# Fitting a minibinder to 3-dehydroquinate dehydratase

The surface at issue on bacterial 3-dehydroquinate dehydratase is an exposed β-strand flanked by loops and helices. A 64-residue minibinder started with its first strand paired to that edge, its N-terminal loop lying to one side and its later strands covering a helix on the other.

Target sequence: MKILVINGPNINFLGIREKGIYGTKDYNALVDMINDKAKELGVDVEVFQSNGEGPVIDRIQQAYLDKVDGIIINPGAYTHYSYAIRDALASVEDIPKIEVHISNVHKREEFRHVSVTAPSCTGQVVGLGLNGYLLAMEAIVNGL

Starting binder: QEIELPDADKSLIRLGKVKFMIPPADPDKDETVRLEPPNGIAYELHFEKGELVKVERKRSRRRR

The two are predicted to dock like this:
């Protein structure tokens, strides 16, 4: 079983910016947590990150072609207005796709109150910190 | 399906047709929140100082 984790724009700056929002852990700690959880679950995981909309779309399409067993995606700000990523996710309909957000985004700007990408996902985990990724991995492995 | 994200101070877990809204953890306490989806898998969410630090699956893994 293989799970793909896609992190969108600025997620790689975890621990550098907005430390009060994301805690004191950095992006390498997130990647280590994901890899350790994959070993615990007995699955393969790949963690991909890009700031670009196009590269995120390309990676989603490649996940379909590679027949990965699940996608976990934190689209960053693209969550709120990328219909292109929404369409890419929708084209991968035969596997679980879980949208993850580290923090509760409603306390921020008004445009952050909606997700246009979530309708193309089979699930969401919002506002549970870095362990939200691990919960999403559990959900994929144990079935939705 | 609605695309609204949760209100401030709440967390959301949506898995298939199952939805949990979780109130903010108390930053002055360590807490455990139990989630029991209808499919027999239970999860315990362990919070320390308001942060989720551990997720445990409570379904028995023993083969007995």
């Amino acid at each position: 079983m293989k799970i793909l984790v896609i992190n969108g724009p600025n997620i790689n700056f975890l621990g550098i910016r907005e430390k009060g929002i994301y805690g004191t852990k950095d992006y390498n700690a997130l990647v280590d947590m994901i890899n350790d959880k994959a070993k615990e679950l007995g699955v393969d995981v790949e963690v991909f990150q890009s700031n670009g909309e196009g590269p995120v779309i390309d990676r989603i399409q490649q996940a379909y072609l590679d027949k990965v067993d699940g996608i976990i995606i934190n689209p960053g700000a693209y969550t709120h207005y990328s219909y292109a990523i929404r369409d890419a996710l929708a084209s991968v309909e035969d596997i679980p796709k879980i949208e993850v957000h580290i923090s509760n985004v409603h306390k921020r700007e008004e445009f952050r109150h909606v997700s246009v990408t979530a309708p193309s996902c089979t699930g969401q985990v919002v506002g549970l910190g870095l362990n939200g990724y691990l919960l999403a991995m559990e959900a994929i492995v144990n079935g939705l | 399906q609605e695309i609204e994200l949760p209100d401030a101070d709440k967390s959301l877990i949506r898995l298939g047709k199952v939805k949990f809204m979780i109130p903010p953890a108390d930053p002055d306490k360590d807490e455990t929140v139990r989630l029991e989806p209808p499919n027999g898998i239970a999860y315990e969410l362990h919070f320390e100082k308001g942060e989720l630090v551990k997720v445990e699956r409570k379904r028995s893994r023993r083969r007995r």

All structures and binding outcomes here were predicted by computation, and none has been measured. Each variant was built on the running best and compared with it, and its edits were kept only if it came out ahead. Positions up to 64 refer to the binder, and all higher numbers to the target.

## 1. L5I

Binder L5, in the N-terminal loop, lay against target H113, V114 and S115 and shared a backbone hydrogen bond with H113. With L5I, the predicted interaction lost strength against the starting design. No reliable pose emerged, perhaps because isoleucine branches next to the backbone and fitted this spot poorly.

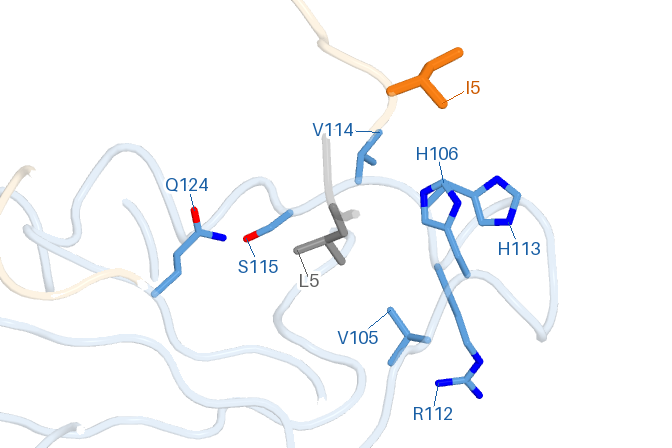
L5I laid onto the earlier pose near target H113, V114 and S115, with the old side chain gray, the new one orange and target residues blue. In every panel, a dashed line is a polar contact in that particular model; the discussion ignores those that don't recur across predictions.

## 2. L12I

On the binder's first strand, L12 touched target Q124 and V126, pairing its backbone with V126. For the L12I variant, the interface was predicted to bind worse. The binder could not be placed with confidence, which suggests that shape mattered here as well as hydrophobicity.

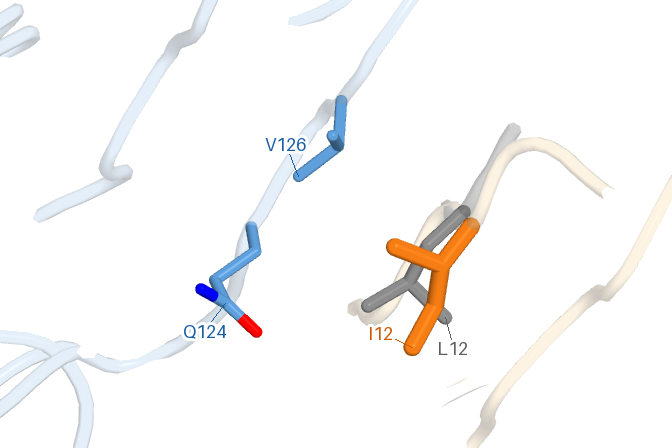
L12I beside target Q124 and V126.

## 3. L5F + L52F

L5 rested on target H113 through S115, while L52, on the fifth strand, touched L128 and N131 and hydrogen-bonded to N131 through its backbone. If tested, L5F + L52F should come out ahead of the starting design, and it became the running best.

F52 kept leucine's contacts. F5 did too, but also reached target T79, H80, H101, V105 and V126. Its larger ring plausibly filled a histidine-lined pocket more completely, although the gain cannot be assigned to either edit alone.

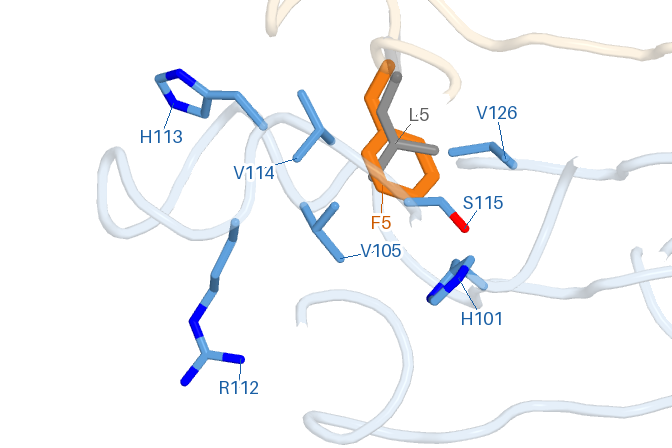
L5F among target H101, V105, H113, V114, S115 and V126.

## 4. I41L + Y43F

On the fourth strand, I41 touched target N142, while Y43 hydrogen-bonded to N142 and leaned on L144. The modelled interaction of I41L + Y43F roughly kept the strength of the running best, so the edits were dropped.

L41 added contact with L144, and F43 lay against E138 and L144 without the hydrogen bond. Extra packing may have offset the missing hydroxyl.

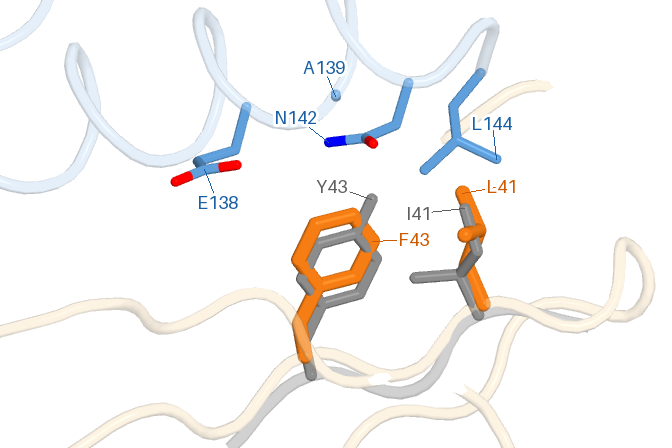
I41L + Y43F beside target E138, A139, N142 and L144.

## 5. S11F

S11, on the first strand, sat against target G127 and L128 and hydrogen-bonded to the G127 backbone. For S11F, predicted binding was far worse, with no dependable pose. Phenylalanine has no hydroxyl to make that bond, and its bulk may have been awkward so close to the target's main chain.

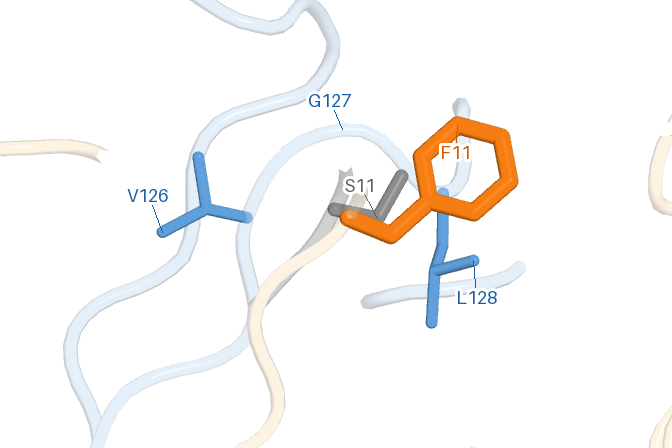
S11F beside target V126, G127 and L128.

## 6. L12R

This edit put a charge in place of the leucine lying across target Q124 and V126. In a test, L12R would be expected to fall far behind the running best. Its placement was uncertain, and a long, charged side chain was probably a poor substitute for leucine against nonpolar V126.

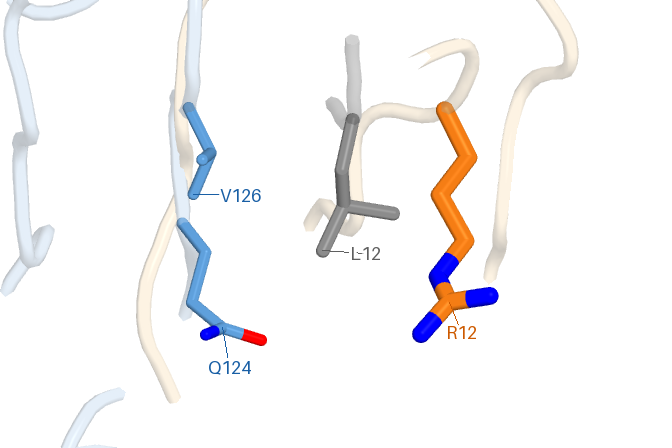
L12R laid onto the earlier pose, with target Q124 and V126.

## 7. F5A

F5 occupied the pocket that includes target T79, H80, H101 and H113. Trimmed to alanine, the variant lost predicted strength against the running best.

A5 held no stable contact with the target, and nearby binder I3 lost its backbone bond to S115. The ring seems to have anchored the surrounding loop as well as filling space.

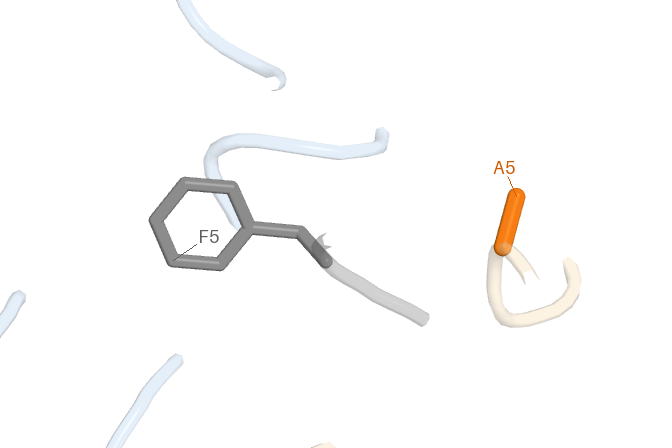
F5A with the old binder laid onto the new pose and no target residue near enough to draw.

## 8. R57W

R57, on the fifth strand, touched and hydrogen-bonded to N142 on the target's helix. For R57W, the interface was predicted to bind better, and the edit joined the running best.

W57 hydrogen-bonded to E138 and lay across E138, A139 and N142. Tryptophan offers a broad face along with a hydrogen-bond donor, which probably suited this partly polar surface.

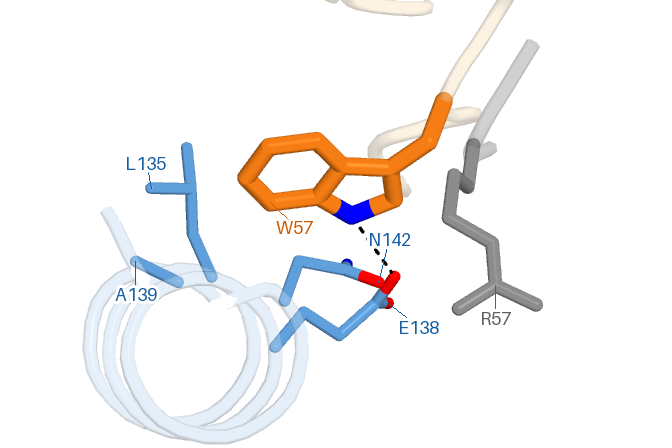
R57W beside target L135, E138, A139 and N142.

## 9. G16L

G16, in the loop just after the first strand, shared a backbone hydrogen bond with target T122. If tested, G16L should land far behind the running best. No convincing pose was found. Glycine allows backbone angles that other residues resist, so leucine may have distorted the turn or simply lacked room.

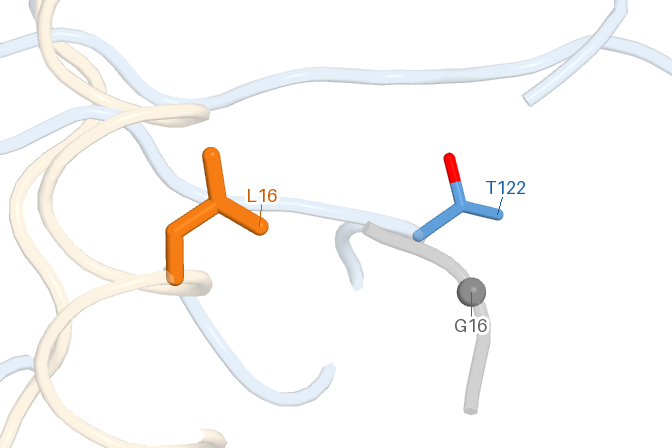
G16L laid onto the earlier pose beside target T122.

## 10. R14Y + W57H

R14, on the first strand, touched target G123 and Q124, paired backbones with Q124, and made side-chain hydrogen bonds to Q124 and the backbones of A118 and C121. W57 covered E138, A139 and N142. With R14Y + W57H, the computed interaction lost a great deal of strength.

Y14 kept the packing and backbone pairing but none of the side-chain bonds. H57 still bonded to E138 but no longer reached A139. Losing arginine's network seems the likelier cause, though the edits were not separated.

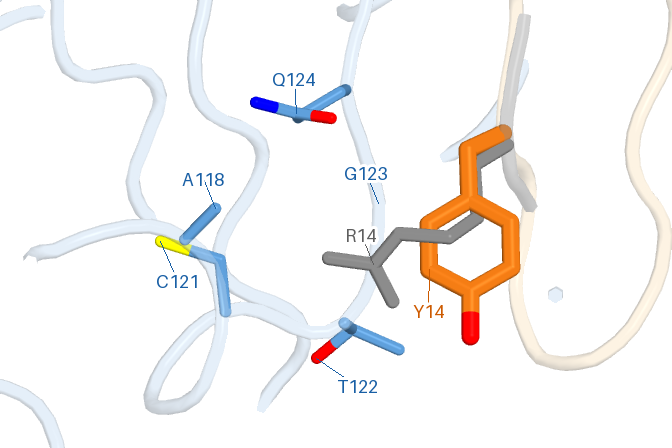
R14Y among target A118, C121, T122, G123 and Q124.

## 11. L12R + I13H

L12 touched target Q124 and V126, and its strand neighbor I13 touched L128. For L12R + I13H, the interface was predicted to bind far worse, and no trustworthy pose remained. Both edits brought polar groups to nonpolar contacts, but L12R alone had already been very costly, so histidine's share is unknown.

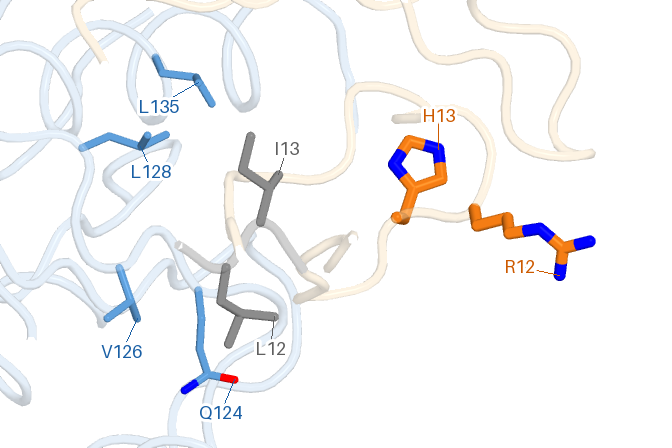
L12R + I13H laid onto the earlier pose, with target Q124, V126, L128 and L135.

## 12. A8W + G16Y

Loop residue A8 only grazed target N104, while G16 made its backbone bond to T122. If tested, A8W + G16Y should trail the running best by a wide margin. The binder's position was unresolved. As with G16L, replacing glycine may have upset the turn, though tryptophan could also have contributed.

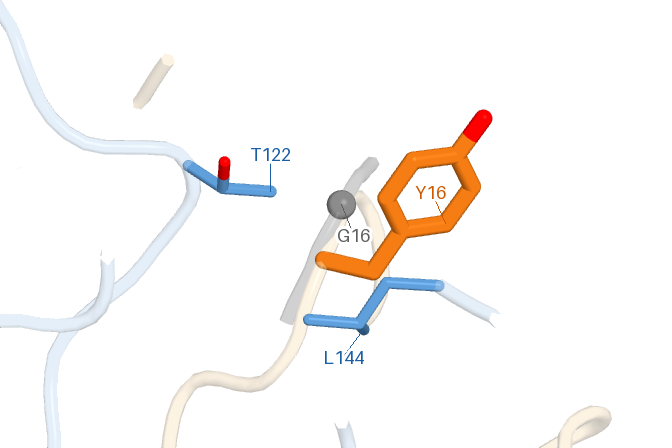
G16Y near target T122 and L144.

## 13. F5L + R14P

F5 sat in the histidine-lined pocket, and R14 bonded to target A118, C121 and Q124. The predicted interaction of F5L + R14P was far weaker than that of the running best, with no reliable pose.

Leucine had been tolerated at position 5 in the starting design, so suspicion falls mainly on proline, which lacks both arginine's side-chain donors and the backbone NH used in strand pairing.

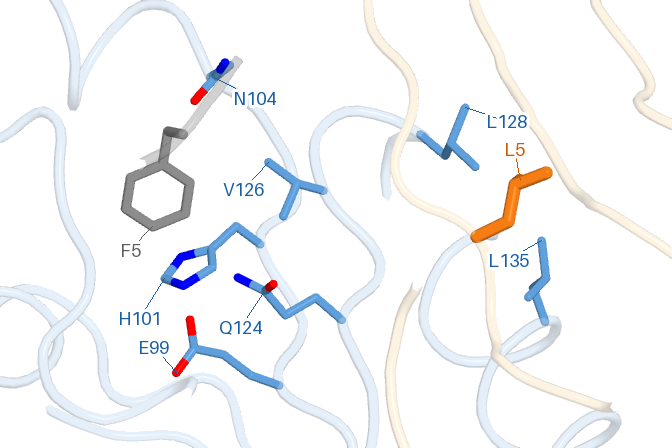
F5L laid onto the earlier pose, with target E99, H101, N104, Q124, V126, L128 and L135.

## 14. S11P

S11 nestled against target G127 and L128, bonding to the G127 backbone. For S11P, modelled binding was far worse, and the binder found no clear placement. Proline removed the hydroxyl and may also have bent the strand away from its partner.

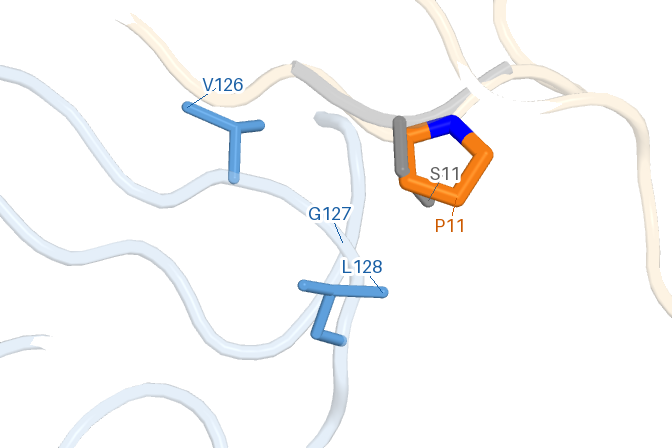
S11P beside target V126, G127 and L128.

## 15. R14K

This edit kept the positive charge of R14, whose side chain bonded to target A118, C121 and Q124. If tested, R14K should come out far behind the running best.

K14 still touched Q124 and paired with its backbone, but the side-chain bonds and the G123 contact were gone. Charge alone was apparently not enough: arginine's flat guanidinium group can span acceptors that lysine's amine cannot.

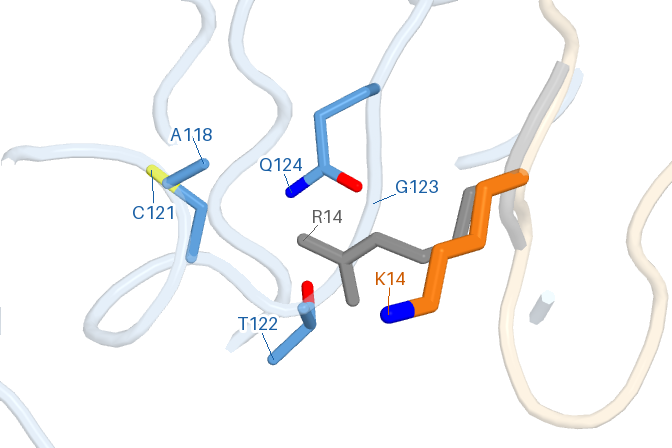
R14K among target A118, C121, T122, G123 and Q124.

## 16. I13V

I13, on the first strand, rested on target L128. With I13V, the predicted interaction gained strength over the running best, and the edit was carried forward.

V13 touched L135 instead. Binder Y43 also gained contact with L135 and a hydrogen bond to N142, while binder N39 bonded to the G143 backbone. Some other contacts were lost, but the shorter side chain may have let the sheet settle more comfortably on the helix.

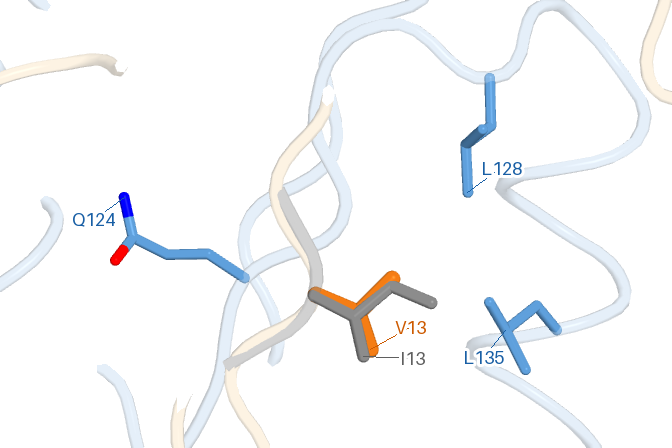
I13V near target Q124, L128 and L135.

## 17. E2P + S11F

E2, near the binder's N-terminus, lay on target V114 and V116, and S11 bonded to the G127 backbone. For E2P + S11F, the interface was predicted to bind worse.

Both new residues kept their predecessors' packing partners, but the G127 bond disappeared, as did one from binder Q1 to target R86. Phenylalanine could therefore fit at position 11 in this setting. The missing hydroxyl is a plausible cost, though E2P may have played a part.

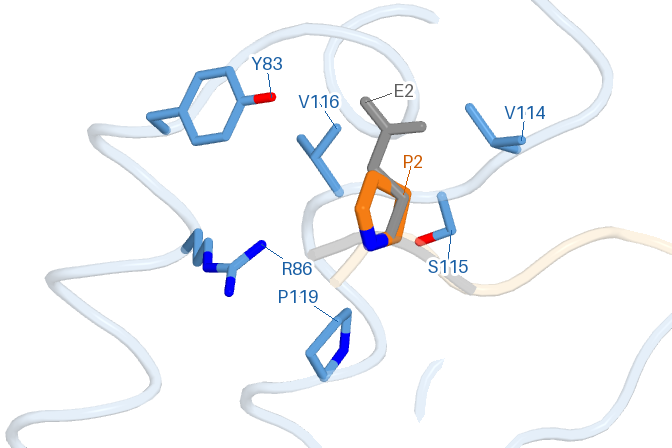
E2P near target Y83, R86, V114, S115, V116 and P119.

## 18. R14K

Lysine was tried again, now alongside V13, with R14 still bonding to target A118, C121 and Q124. If tested, this variant should finish behind the running best.

K14 again held only its packing and backbone bond with Q124. The loss was milder than before, for reasons the contacts do not reveal.

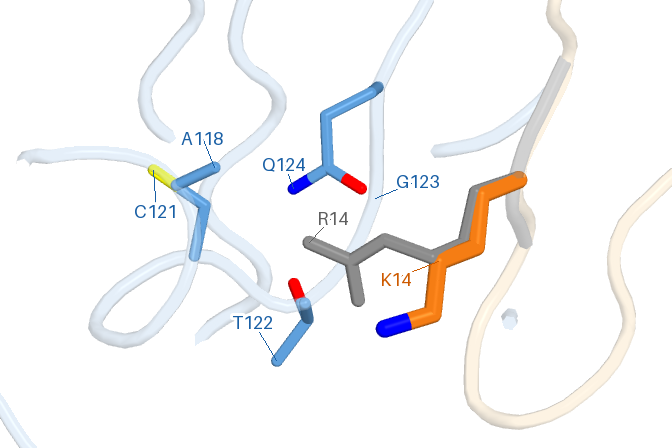
R14K beside target A118, C121, T122, G123 and Q124.

## 19. F47N

F47, on the fourth strand, pressed against target L128. With F47N, the computed interaction lost much of its strength, and no dependable pose emerged. Small, polar asparagine probably could not cover that leucine, and it may also have loosened the binder's own fold.

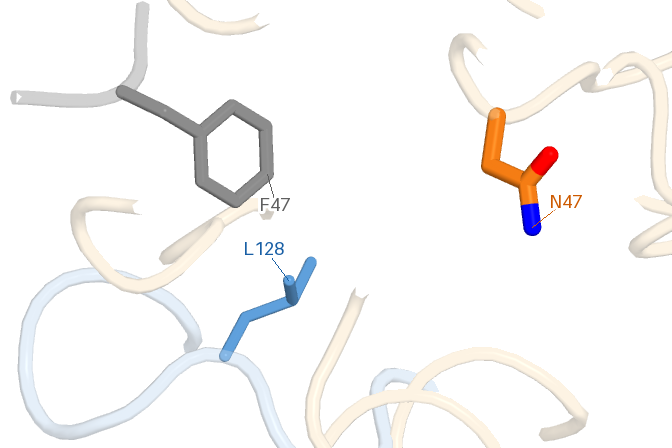
F47N laid onto the earlier pose beside target L128.

## What this target wants

The best design overall carried L5F + I13V + L52F + R57W. It was predicted to bind far better than the start, with a confidently modelled interface.

Final binder: QEIEFPDADKSLVRLGKVKFMIPPADPDKDETVRLEPPNGIAYELHFEKGEFVKVEWKRSRRRR

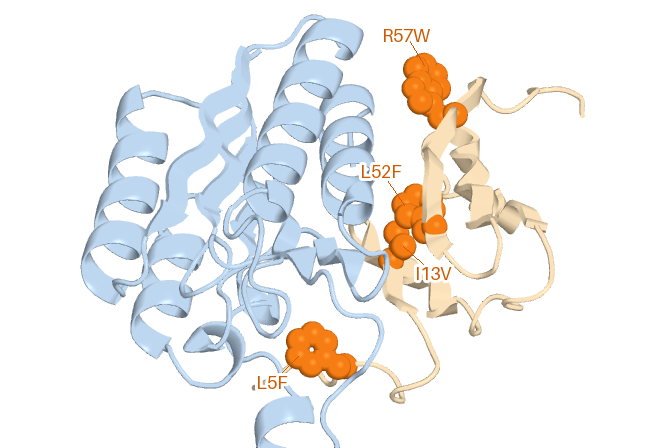
The whole final complex, with the target pale blue, the binder pale orange and the side chains changed by L5F, I13V, L52F and R57W as orange spheres.

The predictions favor a binder strand paired with the target's edge from T122 to G127. Along it, they prefer serine at 11 to bond to the target's backbone, leucine at 12 against V126, compact valine at 13 toward L135, arginine at 14 for its hydrogen-bond network, and glycine at 16 as the chain leaves the strand.

On either side, they favor aromatic rings: phenylalanine at 5 in the histidine-lined pocket, phenylalanine at 47 over L128, and tryptophan at 57 against E138 and N142. Phenylalanine at 52 was compatible but never tried alone, and positions 41 and 43 tolerated a conservative pair of edits.

The predictions argue against proline in the pairing strand, bulk at 11 or 16, and polar or charged replacements at 12 or 47. Even similar side chains deserve caution, since L5I, L12I and R14K all weakened predicted binding.